An antibody Fv against a bacterial metal-sensitive transcriptional regulator

A helical surface that mixes charged, polar and nonpolar side chains poses a chemical problem: a binder must cover the hydrophobic patches without leaving their polar neighbours stripped of water and unpaired. Here the surface belongs to a bacterial metal-sensitive transcriptional regulator, and the binder is an antibody Fv. All structures and outcomes described are computed predictions, not laboratory measurements.

Target sequence: MNKNICHPEKIVSQLHRIEGQVRAVEKMYNEKRDVEDIIRVVMAARASLDSVTRLLVDDKVSGCYDKSKVVKKKELLKLIDVFFNIT

Starting Fv: VH: EVQLVESGAEVKKPGSSVKVSCKASGDSFAFYALSWVRQAPGQGLEWMGGIFPMADETNYAQKFQGRVTITADESTSTAYMELSSLRSEDTAVYYCARDLNSIFVLGDIAYALDVWGQGTTVTVSS VL: QSALTQPASVSGSLGQSVTISCTGSSSDVGGYGDISWYQQHPGKAPNLMIYDTKRASGVSNRFSGSKSGNTASLTISGLQAEDEADYYCSSLLYFLRYVFGGGTKLTVL

The predicted pose of the binder on its target:
Amino acid sequence: MNKNICHPEKIVSQLHRIEGQVRAVEKMYNEKRDVEDIIRVVMAARASLDSVTRLLVDDKVSGCYDKSKVVKKKELLKLIDVFFNIT
Amino acid sequence: EVQLVESGAEVKKPGSSVKVSCKASGDSFAFYALSWVRQAPGQGLEWMGGIFPMADETNYAQKFQGRVTITADESTSTAYMELSSLRSEDTAVYYCARDLNSIFVLGDIAYALDVWGQGTTVTVSS
Amino acid sequence: QSALTQPASVSGSLGQSVTISCTGSSSDVGGYGDISWYQQHPGKAPNLMIYDTKRASGVSNRFSGSKSGNTASLTISGLQAEDEADYYCSSLLYFLRYVFGGGTKLTVL
């Protein structure tokens, strides 16, 4: 269907959202807002980072970062190791 | 459920400034991004800039950089857009619009403007 | 500045389907998630119809969005008189910044 769909603008916009979420945590903390709301933003930022990680993996598998169109087994196993070790 | 109510129509002279307000009803004003979009008569929609109060962010389209100032007052749930050095081509309807997702929404989100004000007509004439 | 290109006008007869295209330069459409569609009747504010490929709350299932490559499409099936309006696509480029297509006038014959 779509050939070699890559997500560079989506990844950057999600990173920008994460910057804003982190900045909001500090602002809310300094303003002494409800801790539950602060935690909700922290958890949302964490989920946004997971989203970026998934997009990066998808783009790597789709060949967005390599000149080769074929993802080799060794490269795939390395990517799996990175994904599992970030938790 | 949330509504955006804008200030009334304005007639301005060239060289002056206009400040349009956008008051949000409902909850959590500061936790959403809000944009200003204008539409000249018979023309399309043109994004001017936006503000995300809780993220402490403001961004402007390059065309309006230096002439537009967007601010927000959380205590009154009101955003403001001020456009200076008005010219006849600034005659337009000015909309405020709220982003679909708050700062709290988890994961991969889609960006869109889901709640719109009724529009403020600004007429610039000599 | 990225541009989103829409046809100036499209038309269709009552009960038929029409498709409105929105094409960006190579990566401007973004691939996923950031194309939205707005309907605007004369004298009214725009209304969000589609975001990503999902219908906004309250929007008839006659409206659908899809994308392929650099082109997003809004399809309206079972055309009704009230569908006659201007339609805009929009994209978030990066940061808190939107761009709109030039708009498409839909005429229902």

Binder residues are marked HC (heavy chain) or LC (light chain) and numbered sequentially along each chain, not by an antibody scheme. Unmarked residues are the target's. Each candidate is compared with its parent, the best design so far.

The first candidate carries HC Phe31Glu, replacing a CDR-H1 ring that rests on Met28. Predicted affinity is lower. The variant has no reliable modelled placement, but a carboxylate is plausibly a poor partner for methionine.

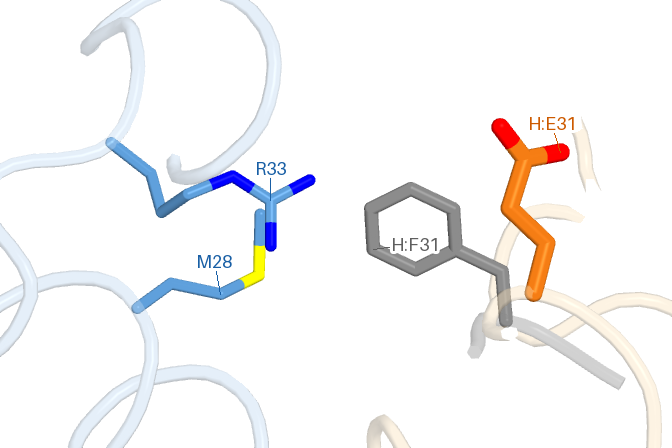
HC Phe31Glu near Met28 and Arg33, with the old side chain gray, the new one orange and target residues blue. Dashes in these pictures mark polar contacts in a single prediction; the description keeps to bonds found in a majority of the models.

In HC Ala55Val/Ile103Glu, the alanine lies against Gly20 and forms a backbone hydrogen bond with Arg23, while the CDR-H3 isoleucine forms one with Gln21 and contacts Val41. This candidate is predicted to bind much worse. Its geometry is uncertain; charge beside Val41 or crowding at Gly20 could be responsible.

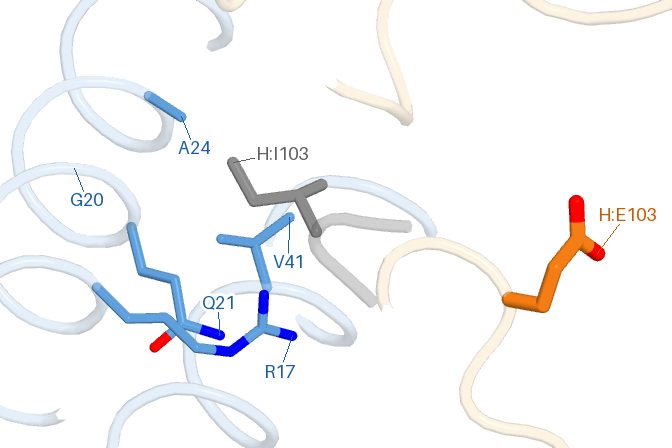
HC Ile103Glu, overlaid on the parent's pose, near Gln21, Ala24 and Val41.

HC Ser102Leu/Gly107Arg enlarges two small CDR-H3 residues. The serine has a backbone hydrogen bond with Arg17, and the glycine grazes Gln14, Ala47, Ser48 and Ser51. The pair is expected to hurt greatly. No dependable pose emerges, perhaps because the loop lacks room for the added bulk.

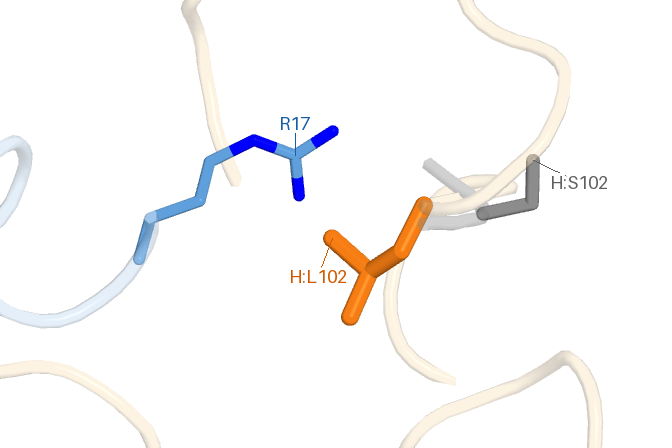
HC Ser102Leu, overlaid on the parent's pose, beside Arg17.

HC Glu57Gln neutralizes a CDR-H2 residue that forms a salt bridge with Arg23. Predicted affinity is higher, and this candidate becomes the parent. The glutamine hydrogen-bonds to the backbone of His16, while HC Glu74 gains a salt bridge with Lys27 and LC Phe95 a backbone hydrogen bond with Ser13. An amide can donate a hydrogen bond where a carboxylate cannot, which may outweigh the lost ion pair.

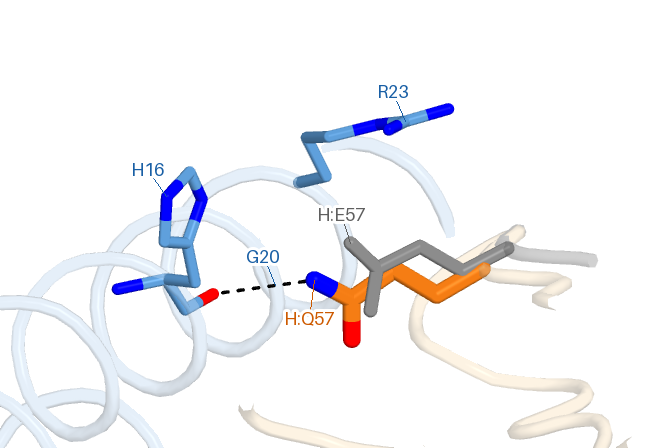
HC Glu57Gln with His16, Gly20 and Arg23.

LC Asp28Thr/Phe95Thr removes an aspartate lying against the like-charged Glu9 and a ring spanning Ser13, His16 and Arg17. The result is a poorer predicted binder. LC Thr28 only brushes Glu9, LC Thr95 holds no steady contact, and LC Leu96 takes over from LC Tyr94 at His16. Lost aromatic packing probably costs more than the relief of repulsion returns.

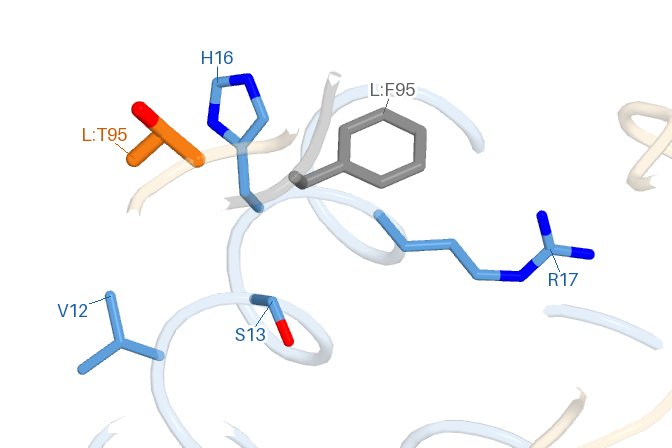
LC Phe95Thr with Ser13, His16 and Arg17.

HC Ser102Asp/Leu106Asp puts acids in place of the serine at Arg17 and a leucine covering Met43, Ala44 and Ala47. Predicted affinity is far lower. The complex cannot be modelled with confidence, though burying charge against that nonpolar patch is a likely penalty.

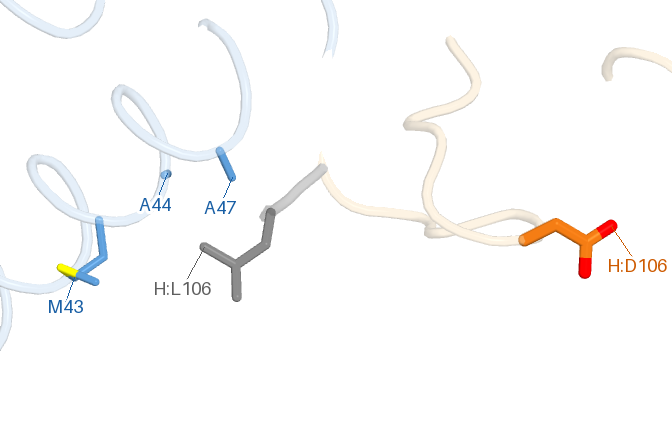
HC Leu106Asp, overlaid on the parent's pose, near Met43, Ala44 and Ala47.

The next candidate is HC Phe104Pro/LC Tyr94Ser. The phenylalanine lies across Asp37, Arg40 and Val41; the tyrosine contacts Val12 and hydrogen-bonds to His16. Binding is predicted to be much worse, with no trustworthy pose. Losing rings on separate parts of the site may explain this, and proline could also distort CDR-H3.

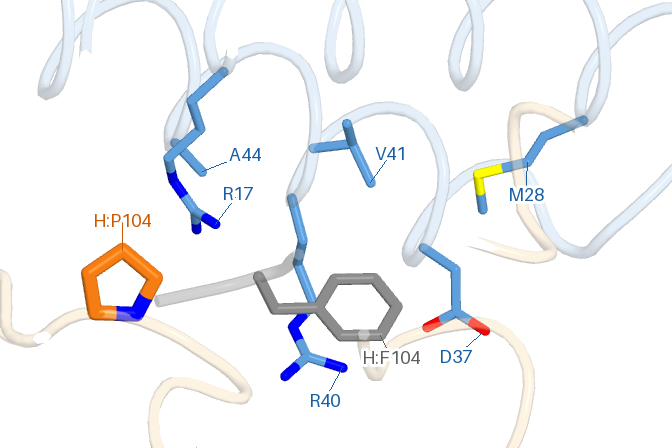
HC Phe104Pro, overlaid on the parent's pose, near Asp37, Arg40 and Val41.

HC Ile103Pro/LC Phe95Tyr alters the isoleucine on Gln21 and Val41 and the ring over Ser13, His16 and Arg17. Together they are expected to hurt. The tyrosine preserves the ring's contacts, whereas the proline keeps the hydrogen bond to Gln21 but no longer packs against it, and HC Leu106 leaves Ala47. Suspicion falls on the proline, although its effect is not isolated.

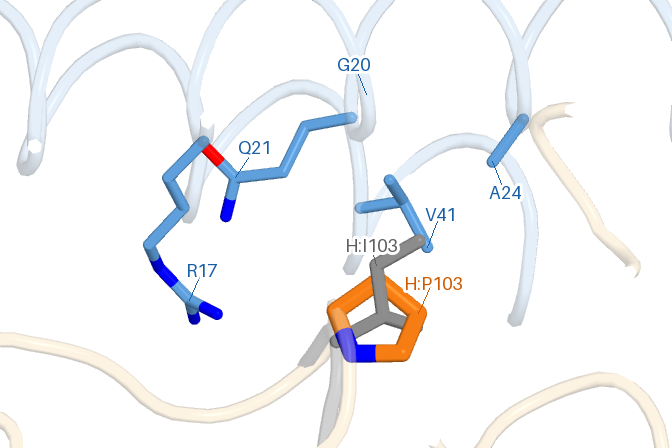
HC Ile103Pro with Gln21, Ala24 and Val41.

HC Ser102Trp/Val105Ile adds bulk at the serine bonded to Arg17 and at a valine that skims Arg17, Gln21 and Ala44. This is a far poorer predicted binder. Its contacts cannot be assigned reliably, but crowding within CDR-H3 is a reasonable guess.

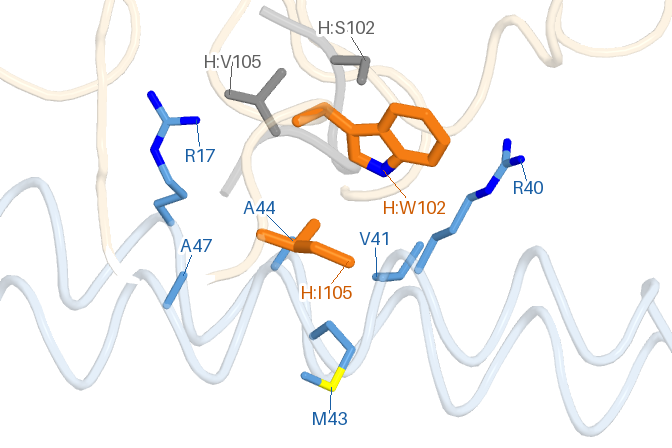
HC Ser102Trp/Val105Ile with Arg17, Arg40, Val41 and Ala44.

HC Phe52Gly/Ser102Pro replaces a CDR-H2 ring in marginal contact with Arg17, along with the same serine. Predicted affinity falls steeply. The proline retains the Arg17 bond, but the glycine has no lasting contact, HC Pro53 loses its hydrogen bond with Lys27, and HC Met54 leaves Met28 and Arg33. The ring may brace CDR-H2, and proline may strain CDR-H3.

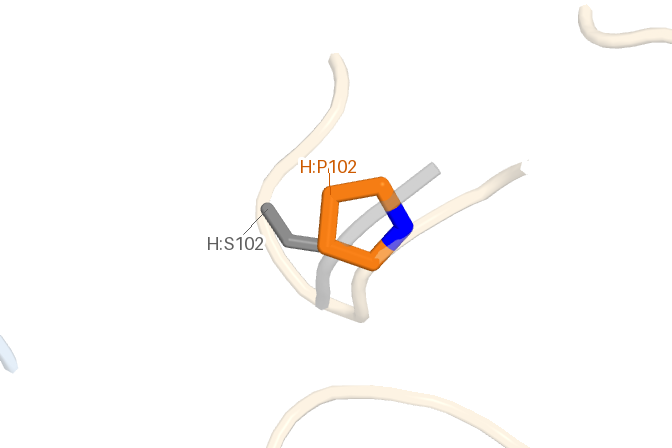
HC Ser102Pro, with no target residue near enough to be drawn.

HC Val105Ala/LC Leu93Tyr trims the valine near Arg17, Gln21 and Ala44 and replaces a leucine with no stable target contact. The candidate is predicted to bind better, and both replacements are carried forward. The alanine makes a backbone hydrogen bond with Arg17, and the tyrosine just reaches Glu9. HC Ile109 gains a backbone hydrogen bond with Lys10, although HC Glu74 releases Lys27. A smaller side chain may let CDR-H3 settle closer, but either replacement could contribute.

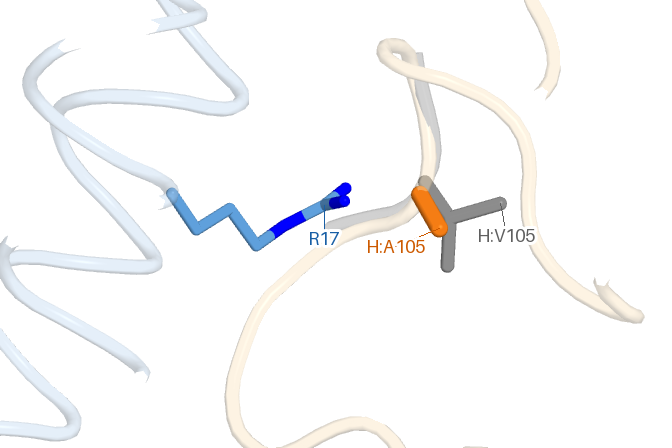
HC Val105Ala beside Arg17.

In HC Met54Trp/LC Tyr93Lys, the outgoing methionine nestles among Ala24, Lys27 and Met28, and the tyrosine lightly touches Glu9. Predicted affinity is much lower. The tryptophan contacts Gly20 and Ala24, and the lysine forms no salt bridge with Glu9. HC Phe31 loses Met28, HC Glu74 loses Arg33, and HC Ile103 stops packing against Gln21, suggesting that the rigid indole displaces its neighbours.

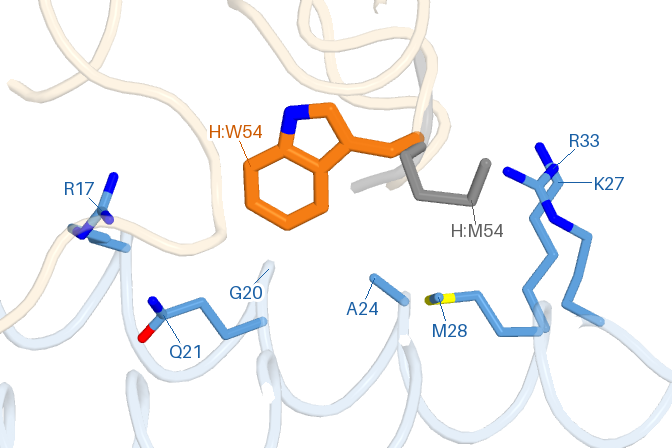
HC Met54Trp with Gly20, Ala24, Lys27 and Met28.

HC Leu106Gly/LC Val29Gln removes a leucine resting on Ala44 and Ala47 and a valine against Pro8 and Glu9. This better predicted binder becomes the parent. The glycine makes only glancing contacts and the glutamine no steady ones, so local packing does not explain the gain. Elsewhere HC Phe104 reaches Met28, HC Phe31 meets Arg33, and HC Glu74 regains Lys27, possibly because a more flexible CDR-H3 lets the Fv reseat.

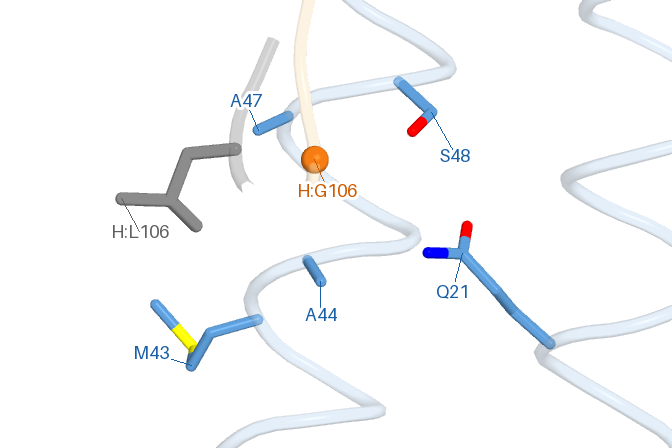
HC Leu106Gly with Gln21, Ala44, Ala47 and Ser48.

HC Ser102Trp/LC Tyr93Arg changes the serine at Arg17 and the tyrosine, which now leans on Glu9. The combination is expected to hurt badly. The tryptophan keeps the backbone bond and the arginine pairs with Glu9, yet HC Phe104 loses Met28, HC Phe31 loses Arg33, and HC Asp56 switches from Arg23 to Lys27. The new ion pairs apparently cannot offset the disturbed packing.

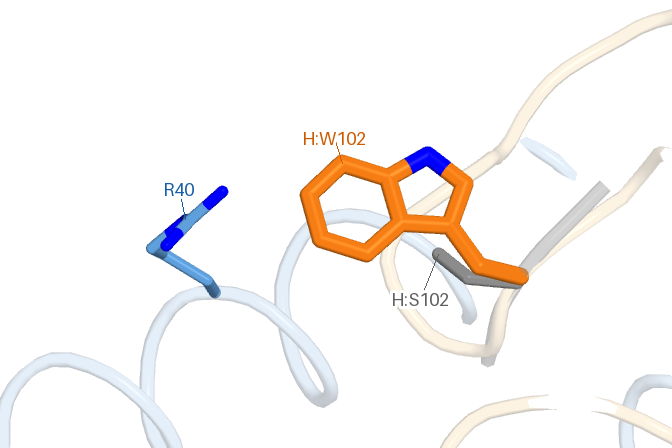
HC Ser102Trp near Arg40.

HC Phe104Tyr adds a hydroxyl to the ring contacting Met28, Asp37, Arg40 and Val41. It is predicted to bind worse. The tyrosine retains all those neighbours except Met28, and HC Asp56 loses its salt bridge with Arg23. A polar tip probably fits poorly near the methionine.

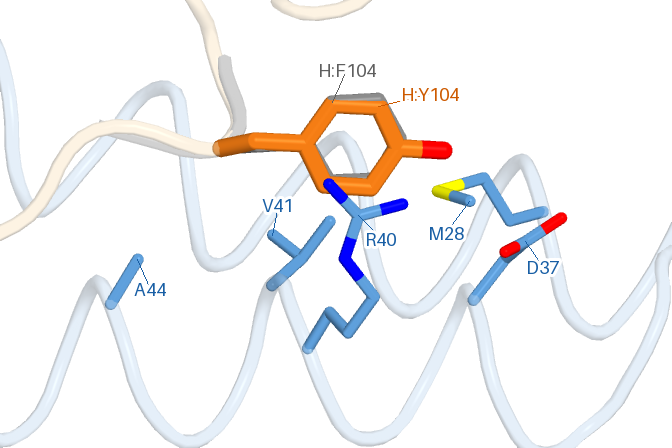
HC Phe104Tyr with Met28, Asp37, Arg40 and Val41.

HC Met54Ile/Ile103Pro replaces the methionine on Ala24, Lys27 and Met28 and the isoleucine on Gln21, Ala24 and Val41. A much poorer predicted binder results. HC Ile54 trades Lys27 for Arg33, while HC Pro103 keeps the Gln21 hydrogen bond but packs only against Val41. HC Gln57 also loses its bond to His16. Both new side chains are nonpolar, so shape and backbone restraint are the likelier causes.

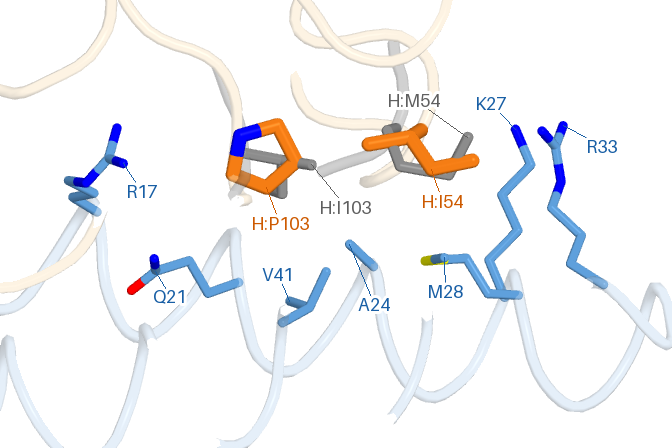
HC Met54Ile/Ile103Pro with Gln21, Ala24, Lys27, Met28, Arg33 and Val41.

The best design overall combines HC Glu57Gln/Val105Ala/Leu106Gly with LC Val29Gln/Leu93Tyr. Its predicted affinity is far higher than that of the starting Fv, and its interface is modelled with moderate confidence.

Final Fv: VH: EVQLVESGAEVKKPGSSVKVSCKASGDSFAFYALSWVRQAPGQGLEWMGGIFPMADQTNYAQKFQGRVTITADESTSTAYMELSSLRSEDTAVYYCARDLNSIFAGGDIAYALDVWGQGTTVTVSS VL: QSALTQPASVSGSLGQSVTISCTGSSSDQGGYGDISWYQQHPGKAPNLMIYDTKRASGVSNRFSGSKSGNTASLTISGLQAEDEADYYCSSLYYFLRYVFGGGTKLTVL

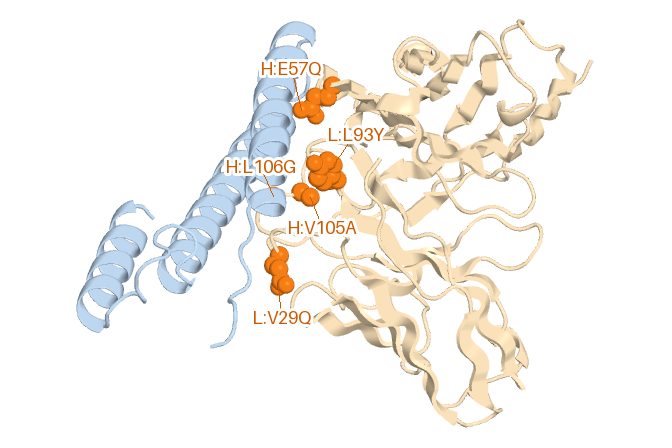
The whole final complex, with the target pale blue, the binder pale orange and side chains that differ from the start as orange spheres.

Against this target, the predictions favor a closely fitted nonpolar centre: HC Met54, HC Ile103 and HC Phe104 over the surface formed by Ala24, Met28 and Val41. Aromatic rings flank it, with HC Phe31 at Arg33, LC Tyr94 at Val12 and LC Phe95 at His16. Small residues are favored at HC 102, 105, 106 and 107, where the loop makes backbone hydrogen bonds with Gln14, Arg17, Gln21 and Ser48, although that preference rests on paired replacements. A neutral amide suits HC 57, while the acids HC Asp56, HC Glu74, HC Asp108 and LC Asp34 meet the basic Arg23, Lys27 and Lys10.

The predictions disfavor carboxylates facing nonpolar patches and even a hydroxyl on HC Phe104. With less certainty about individual causes, they also argue against replacing HC Ser102, putting proline at HC 102 to 104, and exchanging the flexible HC Met54 for a bulky or branched side chain.